Side-chain edits to a minibinder against a Xanthomonadaceae monooxygenase family protein

A binder at this site must cover prolines and other nonpolar side chains while accommodating the charged groups and exposed backbone among them. The target is an antibiotic biosynthesis monooxygenase family protein from Xanthomonadaceae, and the 65-residue minibinder meets it with two helices. All structures and binding effects described here are computed, and none is measured.

Target sequence: MDVHRLIAVTPVDSTRTPVRLPSQGISRMIDGLGFCVIYRARVHPDKEAKYIAAWSTLTSLIRSQRGGLGSRLHKGADGIWYAYAQWESAQARSDAFALPSVHPSAHADMMECIIEFLPEIPLDPIEDQLVPVSALRANASSR

Starting binder sequence: MDEEQLREYAAFYLGKALFYAEALADELLGEDISEEAVESYYRTMREYLRFYRATLRRIEEARRQ

Backbone model:
């Protein structure tokens, strides 16, 4: 028996199942502006502060340790919470989701705040001219 | 959401629940067990199972139409 095969074999890999993430990719050949997705969730109204704190911790660590390119969290006028997230590619996101959580307790905290997830919306970015609001204030100060 | 999409989400939630069940078991069978890790893996597994079961109920409801 080949020891390398025993060591290298991922046993049961439930996070790498052949079942793909819903709404996974739009195109495998798109370069340049990466891949974006909108995550959607209903959050318990009495747990919104806990949700924001846990989401922020996870998002910071995903950016520093899992290849995330940042995200913005929104509470929509419809009461649904939207997280716009950026990745280098759909594959980079898939690889990140196959790994254990960057912060298991914050992940658990966040999930306990969620009533339900709604289908994600994958996006193929075509143009990007976003500027953060804080940059506008810094520019105004430099005048 | 149609039944095919619901089945894809159910499979994803179950797969994640099994992943964290394995992480929990590995922690409990190891040395120097971390109580925080055990609690976190259990809580995460439980939440994915909740989403999985909710998704199964939606599939059953759709079939009863």
């Amino acid at each position: 028996m080949d020891v390398h095969r025993l060591i290298a074999v991922t046993p049961v890999d439930s996070t790498r199942t052949p079942v793909r993430l819903p709404s996974q990719g739009i195109s495998r050949m798109i370069d340049g502006l990466g891949f974006c997705v909108i995550y959607r969730a209903r959050v318990h109204p009495d747990k919104e502060a806990k949700y924001i704190a846990a989401w922020s911790t996870l998002t910071s660590l995903i950016r520093s340790q899992r290849g995330g390119l940042g995200s913005r969290l929104h509470k929509g006028a419809d009461g649904i919470w939207y997280a716009y997230a950026q990745w280098e590619s759909a594959q980079a996101r898939s690889d990140a989701f196959a790994l254990p959580s960057v912060h298991p307790s914050a992940h658990a905290d966040m999930m306990e705040c969620i009533i339900e997830f709604l289908p994600e919306i994958p996006l193929d970015p075509i143009e990007d001219q976003l500027v953060p609001v804080s940059a506008l204030r810094a520019n105004a100060s430099s005048r | 959401m149609d039944e095919e999409q619901l089945r894809e989400y159910a499979a994803f939630y179950l797969g994640k629940a099994l992943f964290y069940a394995e992480a929990l078991a590995d922690e409990l069978l190891g040395e120097d067990i971390s109580e925080e890790a055990v609690e976190s893996y259990y809580r995460t597994m439980r939440e994915y199972l909740r989403f999985y079961r909710a998704t199964l109920r939606r599939i059953e409801e759709a079939r009863r139409q």

The first variant, Ser40Arg/Glu47Met/Phe51Met, alters the binder's second helix, where Ser40 touches target Pro104 and Ser105, Glu47 touches target Met111 and Glu112, and Phe51 rests on target Met111, Ile114 and Phe117. Against the starting design, the computed outcome is strongly negative for binding. No reliable bound arrangement emerges, so crowding by arginine and loss of the aromatic ring are only possible causes.

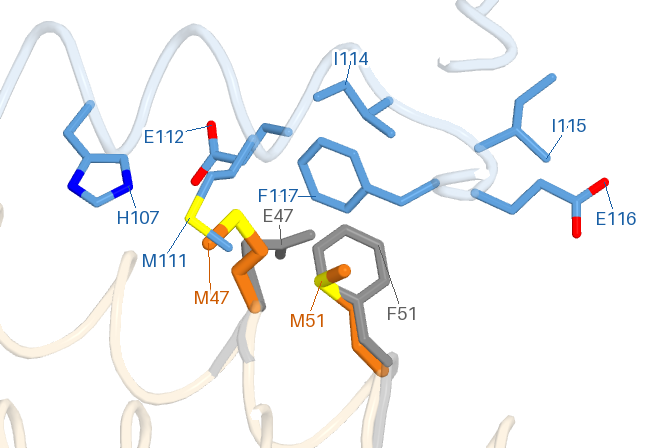
Phe51Met and Glu47Met are laid onto the earlier pose near target Met111, Glu112 and Phe117, with old side chains gray, new ones orange and target residues blue. Dashes in these pictures mark polar contacts in a single prediction; the description keeps to bonds found in a majority of the models.

Gly15Thr/Phe19Tyr alters the first helix, where Gly15 has no regular partner and Phe19 lies against target Pro100. With these edits in place, predicted binding is weaker than for the starting design. The binder shifts, and neither new residue holds a contact. The added hydroxyl at position 19 may suit the nonpolar proline poorly.

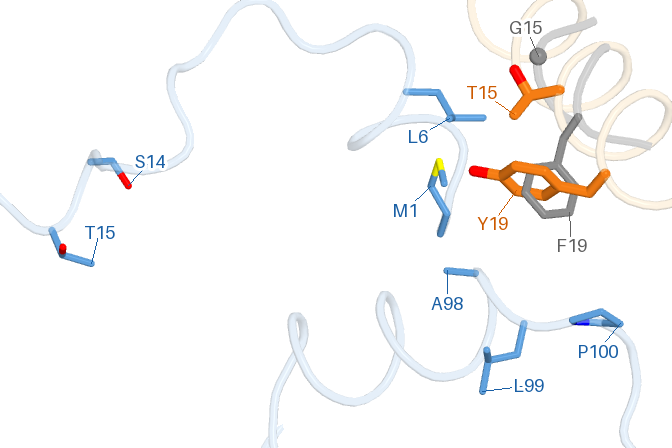
Phe19Tyr and Gly15Thr appear with target residues including Leu6, Ala98, Leu99 and Pro100.

Glu8Met/Phe19Asn/Arg50Lys replaces the unengaged Glu8, the ring on target Pro100, and an arginine that hydrogen-bonds to the target backbone at Ile114 and Ile115. This variant is predicted to bind less tightly than the starting design. None of the new residues keeps a contact, and binder Tyr9 and Tyr20 lose their bonds to target backbone. Asparagine probably offers too little nonpolar surface, while lysine lacks arginine's spread of hydrogen-bond donors.

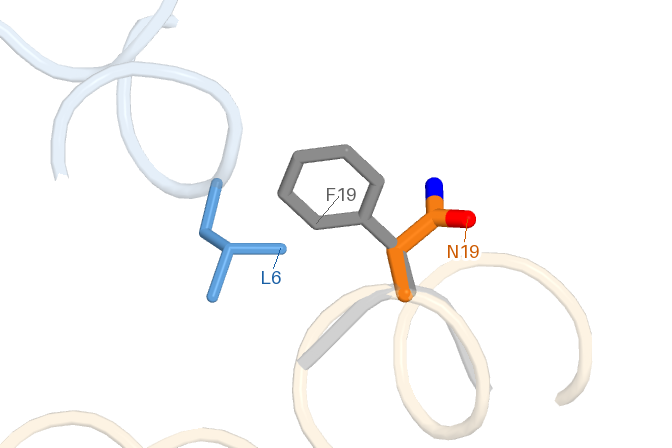
Phe19Asn is shown near target Leu6, with the old binder laid onto the new pose.

Consider Met1Tyr/Arg43Val. Binder Met1 touches target Pro119, while Arg43 lies on target Ala108 and forms salt bridges with target Asp109 and Glu112. Predicted affinity is greatly lowered relative to the starting design. Tyr1 hydrogen-bonds to target Arg42 and Glu116, but Val43 has no lasting contact, suggesting that a short, neutral side chain cannot serve this acidic patch.

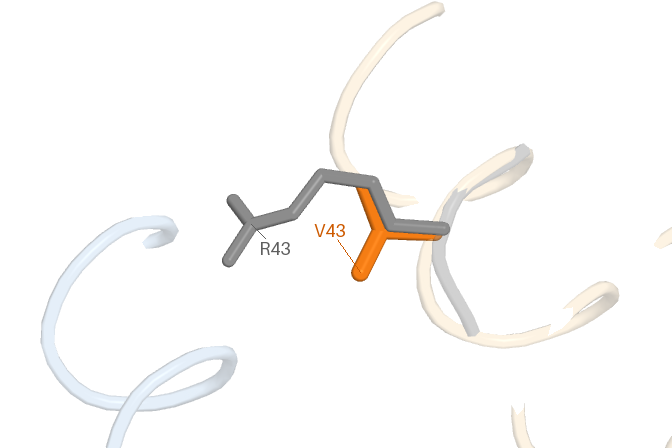
Arg43Val is shown with the old binder laid onto the new pose and no target residue close enough to draw.

Arg7Ile/Phe12Met/Glu47Val changes two unengaged first-helix residues and the glutamate beside target Met111 and Glu112. Relative to the starting design, it strengthens the modelled association, and all three edits are carried forward in the best design so far. Met12 reaches target Val9, and Val47 preserves the glutamate's packing without placing a negative charge beside target Glu112. Reduced repulsion and added nonpolar contact plausibly outweigh the loss of binder Arg46's salt bridge, though no single edit can be credited.

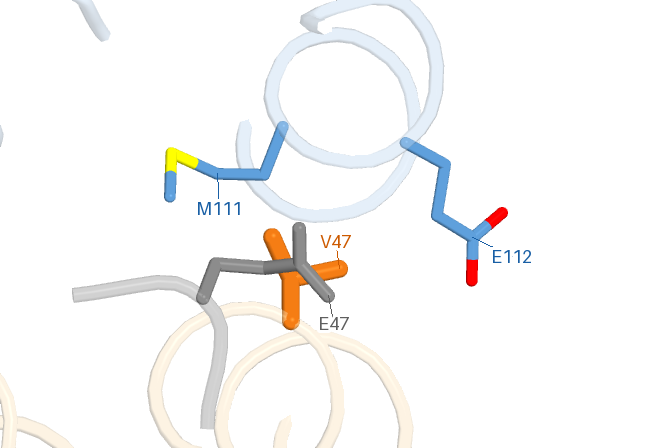
Glu47Val appears beside target Met111 and Glu112.

In Tyr13Lys/Lys16Ile/Phe19Ile, the outgoing residues respectively hydrogen-bond to target Arg5, hydrogen-bond to the backbone of target Phe97, and cover target Pro100. Against the best design so far, the computed outcome is strongly negative. Lys13 now meets target Phe117, Ile19 moves to target Ala98, and Ile16 disengages. An isoleucine side chain cannot donate the backbone bond, which may account for part of the loss.

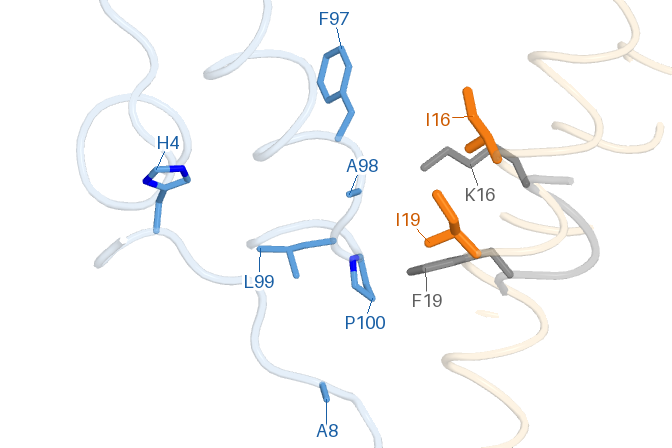
Phe19Ile and Lys16Ile appear near the target stretch from Phe97 to Pro100.

Tyr9Leu/Phe51Leu removes two rings. Tyr9 touches target Pro119 and bonds to the backbone of target Glu120, while Phe51 spans target Met111 and Ile114 through Phe117. With both leucines in place, predicted binding is far weaker than for the best design so far. Each only grazes the target strand, so hydrophobicity without the rings' size and shape appears insufficient.

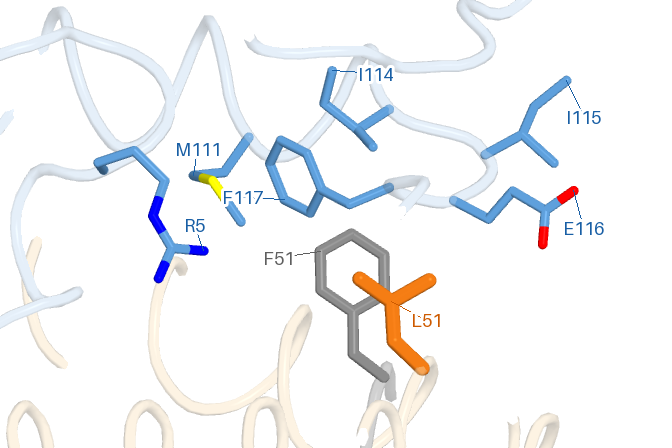
Phe51Leu is shown with target Met111 and Ile114 through Phe117.

Tyr20Leu/Arg43Pro/Val47Ala replaces a tyrosine that touches target His107 and bonds to the backbone of target Ser101, the arginine at the acidic patch, and the valine on target Met111 and Glu112. The variant is expected to bind far less tightly than the best design so far. Its placement is too uncertain to assign contacts, but proline may distort the second helix as well as removing the charge.

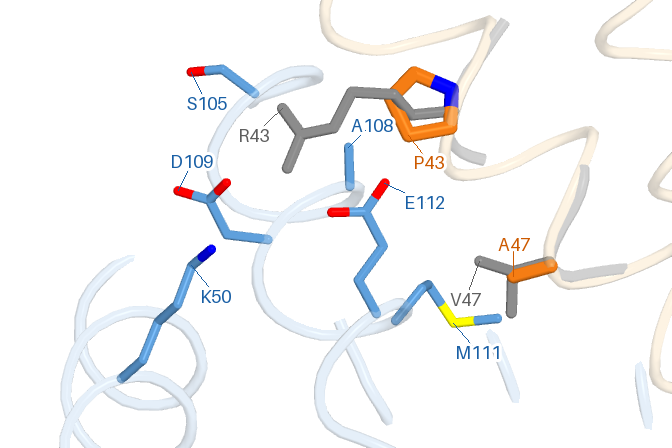
Arg43Pro and Val47Ala are laid onto the earlier pose near target Ala108, Asp109, Met111 and Glu112.

Consider Glu36Leu/Tyr48Arg, where Glu36 hydrogen-bonds to target Ser105 and Tyr48 lies against target Arg5 and Met111. Modelled affinity falls far below that of the best design so far, and no dependable complex results. Leucine's side chain cannot hydrogen-bond, and the new arginine might be repelled by target Arg5.

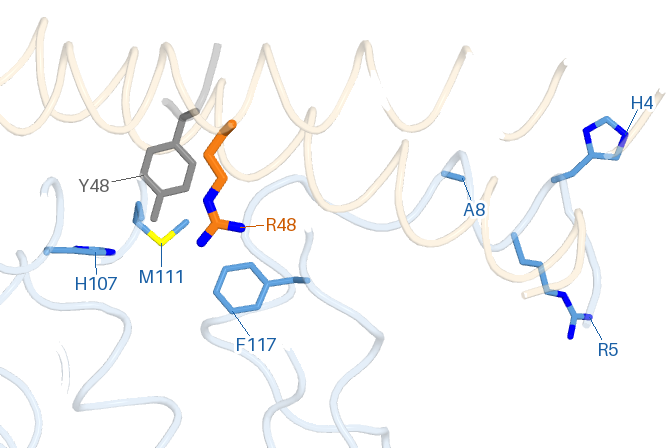
Tyr48Arg appears with target Arg5, His107, Met111 and Phe117.

Tyr13Leu/Phe19Lys exchanges the rings that meet target Arg5 and Pro100. Relative to the best design so far, it greatly weakens the predicted association. Lys19 bonds to the target backbone at Phe97 and Leu99, but Leu13 has no stable partner and binder Tyr20 loses its backbone bond. The new polar contacts apparently do not make up for these losses.

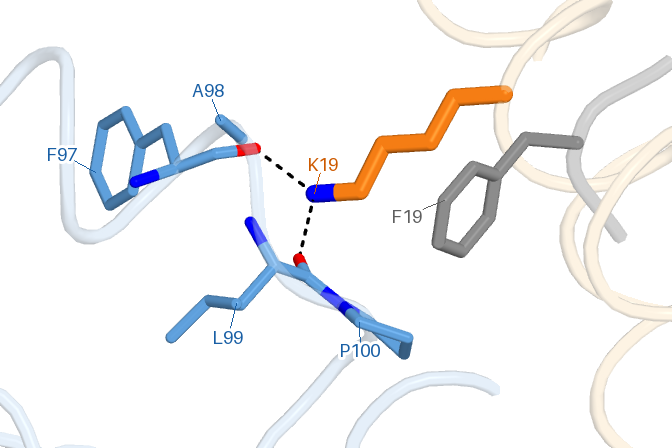
Phe19Lys is shown beside target Phe97, Ala98, Leu99 and Pro100.

Gln5Ile/Glu8Tyr alters the start of the first helix, where Gln5 touches target Pro119 and Glu8 has no regular partner. The computed outcome is about flat for binding, and the best design so far is retained. Ile5 and Tyr8 merely brush target Pro119 and Val9, respectively, probably burying too little surface to help.

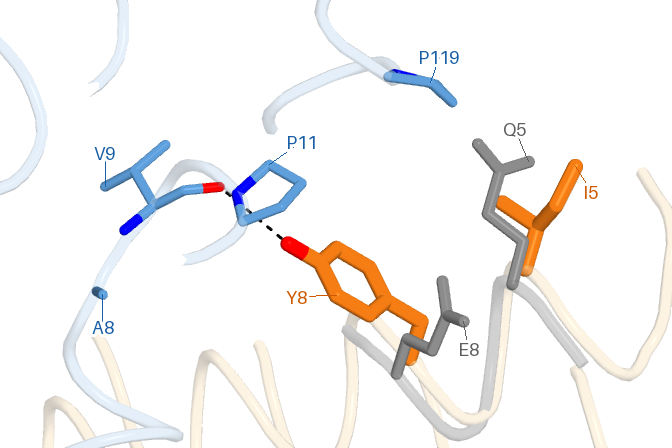
Glu8Tyr and Gln5Ile appear with target Ala8, Val9, Pro11 and Pro119.

Tyr9His/Phe19Val/Arg43Lys replaces the residues that meet target Pro119 and Glu120, target Pro100, and the acidic patch. With these edits in place, predicted binding is far weaker than for the best design so far. His9 touches target Phe117 through Pro119 without the backbone bond, Val19 still meets target Pro100, and Lys43 forms no salt bridge. Positive charge alone seems not to reproduce arginine's reach and geometry.

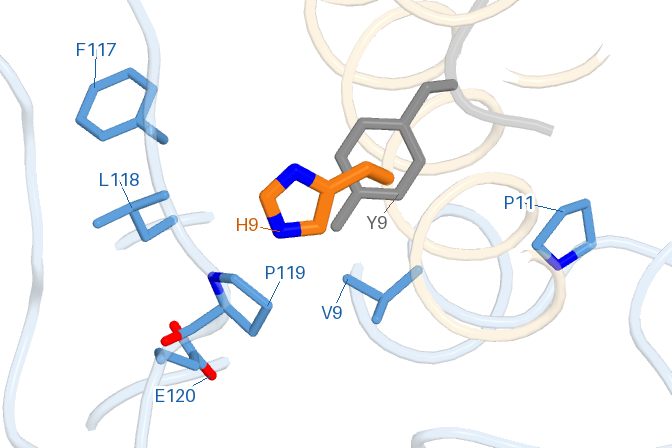
Tyr9His is shown along target Phe117, Leu118, Pro119 and Glu120.

Met1Tyr/Tyr9Phe/Tyr48Met changes two residues on target Pro119 and the tyrosine against target Arg5 and Met111. This variant is predicted to bind far less tightly than the best design so far. Tyr1 and Met48 still meet target Pro119 and Met111, respectively, but Phe9 only skims the proline and makes no bond to target Glu120. The hydroxyl of binder Tyr9 may therefore help hold this end in place.

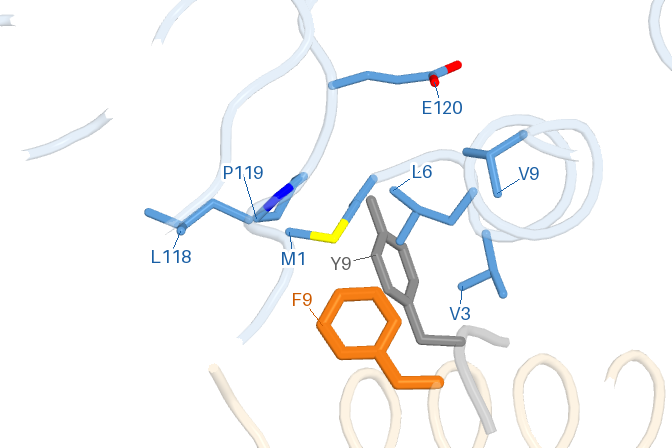
Tyr9Phe appears with target residues including Leu118, Pro119 and Glu120.

Consider Lys16Arg/Ser40Ala. Lys16 bonds to the backbone of target Phe97, while Ser40 touches target Pro104 and Ser105 and bonds to the latter's backbone. Predicted affinity is raised, and this variant becomes the best design so far. Arg16 keeps the backbone bond and lies against target Arg5 despite their like charges, and Ala40 retains contact with target Pro104. The binder shifts so that its Tyr20 and Tyr41 reach target Pro100, which may explain the pair's benefit.

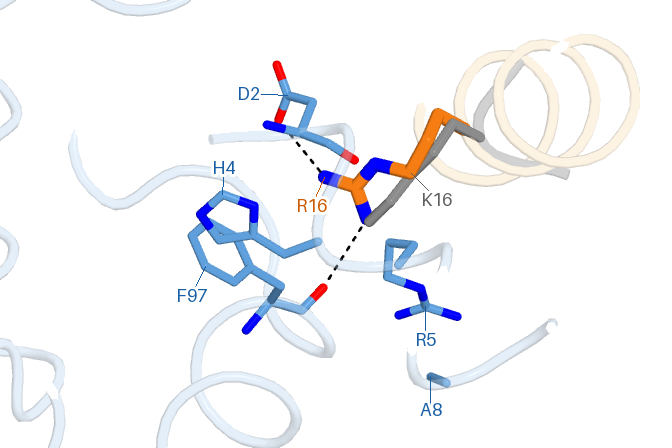
Lys16Arg is shown with target Asp2, His4, Arg5, Ala8 and Phe97.

Met1Ala/Arg16Glu shortens the residue on target Pro119 and reverses the charge beside target Arg5 and Phe97. Relative to the best design so far, it weakens the modelled association. Neither new residue stays in contact. Although glutamate might seem a match for target Arg5, it cannot donate a hydrogen bond to a backbone carbonyl, which likely matters more here.

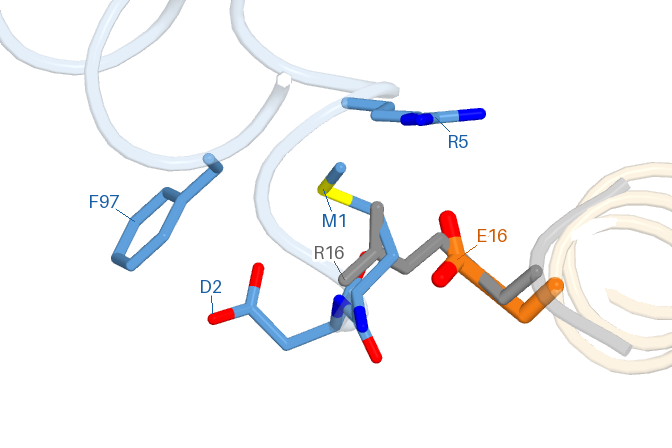
Arg16Glu appears with target Met1, Asp2, Arg5 and Phe97.

Arg16Tyr/Tyr20Phe/Tyr48Arg replaces the side chains bonded to the target backbone at Phe97 and Ser101, along with the ring on target Met111. Against the best design so far, the computed outcome is strongly negative. Phe20 still touches target His107 and Arg48 meets target Met111, but the backbone bonds disappear and binder positions 19, 20 and 41 leave target Pro100. Those bonds may help seat the rings around the proline.

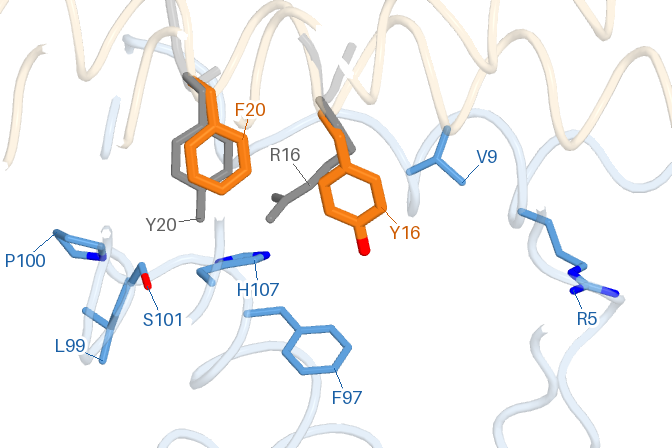
Arg16Tyr and Tyr20Phe are shown with target Phe97, Pro100, Ser101 and His107.

Gly15Ala/Leu28Pro/Glu36Asp changes two unengaged first-helix residues and shortens the glutamate bonded to target Ser105. With these edits in place, predicted binding is weaker than for the best design so far. Ala15 and Asp36 only graze target Ile7 and Ser105, respectively, and binder Tyr20 and Tyr41 leave target Pro100. Aspartate may be too short, and proline may disturb the helix.

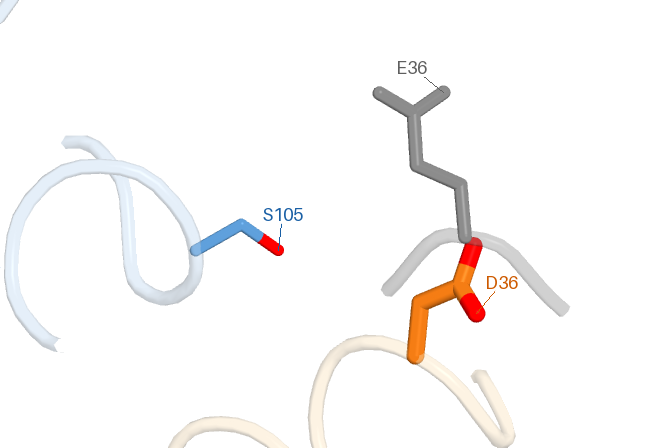
Glu36Asp appears beside target Ser105.

The best design overall carries Arg7Ile/Phe12Met/Lys16Arg/Ser40Ala/Glu47Val. It is predicted to bind far better than the starting design, with a confidently modelled interface.

Final binder sequence: MDEEQLIEYAAMYLGRALFYAEALADELLGEDISEEAVEAYYRTMRVYLRFYRATLRRIEEARRQ

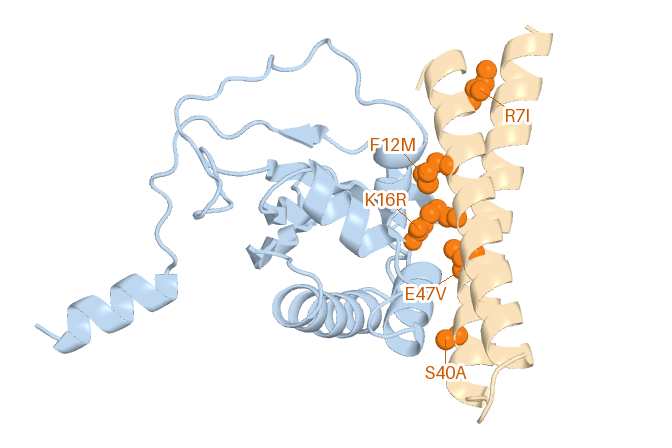
The final complex shows the target in pale blue, the binder in pale orange, and side chains that differ from the start as orange spheres.

Because every variant combines edits, preferences at single positions remain inferences. The predictions favor aromatic binder residues over the target's nonpolar surface: Phe19, Tyr20 and Tyr41 around target Pro100, Tyr48 and Phe51 on target Met111 with Phe51 extending to the adjoining strand, and Tyr9 on target Pro119. They also favor side chains that hydrogen-bond to exposed target backbone, namely tyrosine at binder positions 9 and 20 and arginine at 16 and 50.

Along the target helix, the predictions favor binder Arg43 for target Asp109 and Glu112, binder Glu36 for target Ser105, a small residue such as alanine at binder position 40, and an uncharged one such as valine at 47. They disfavor replacing interface rings with aliphatic or charged side chains, removing hydrogen-bond donors, substituting lysine for the interface arginines, placing an acid against target Glu112, and putting proline in either binder helix.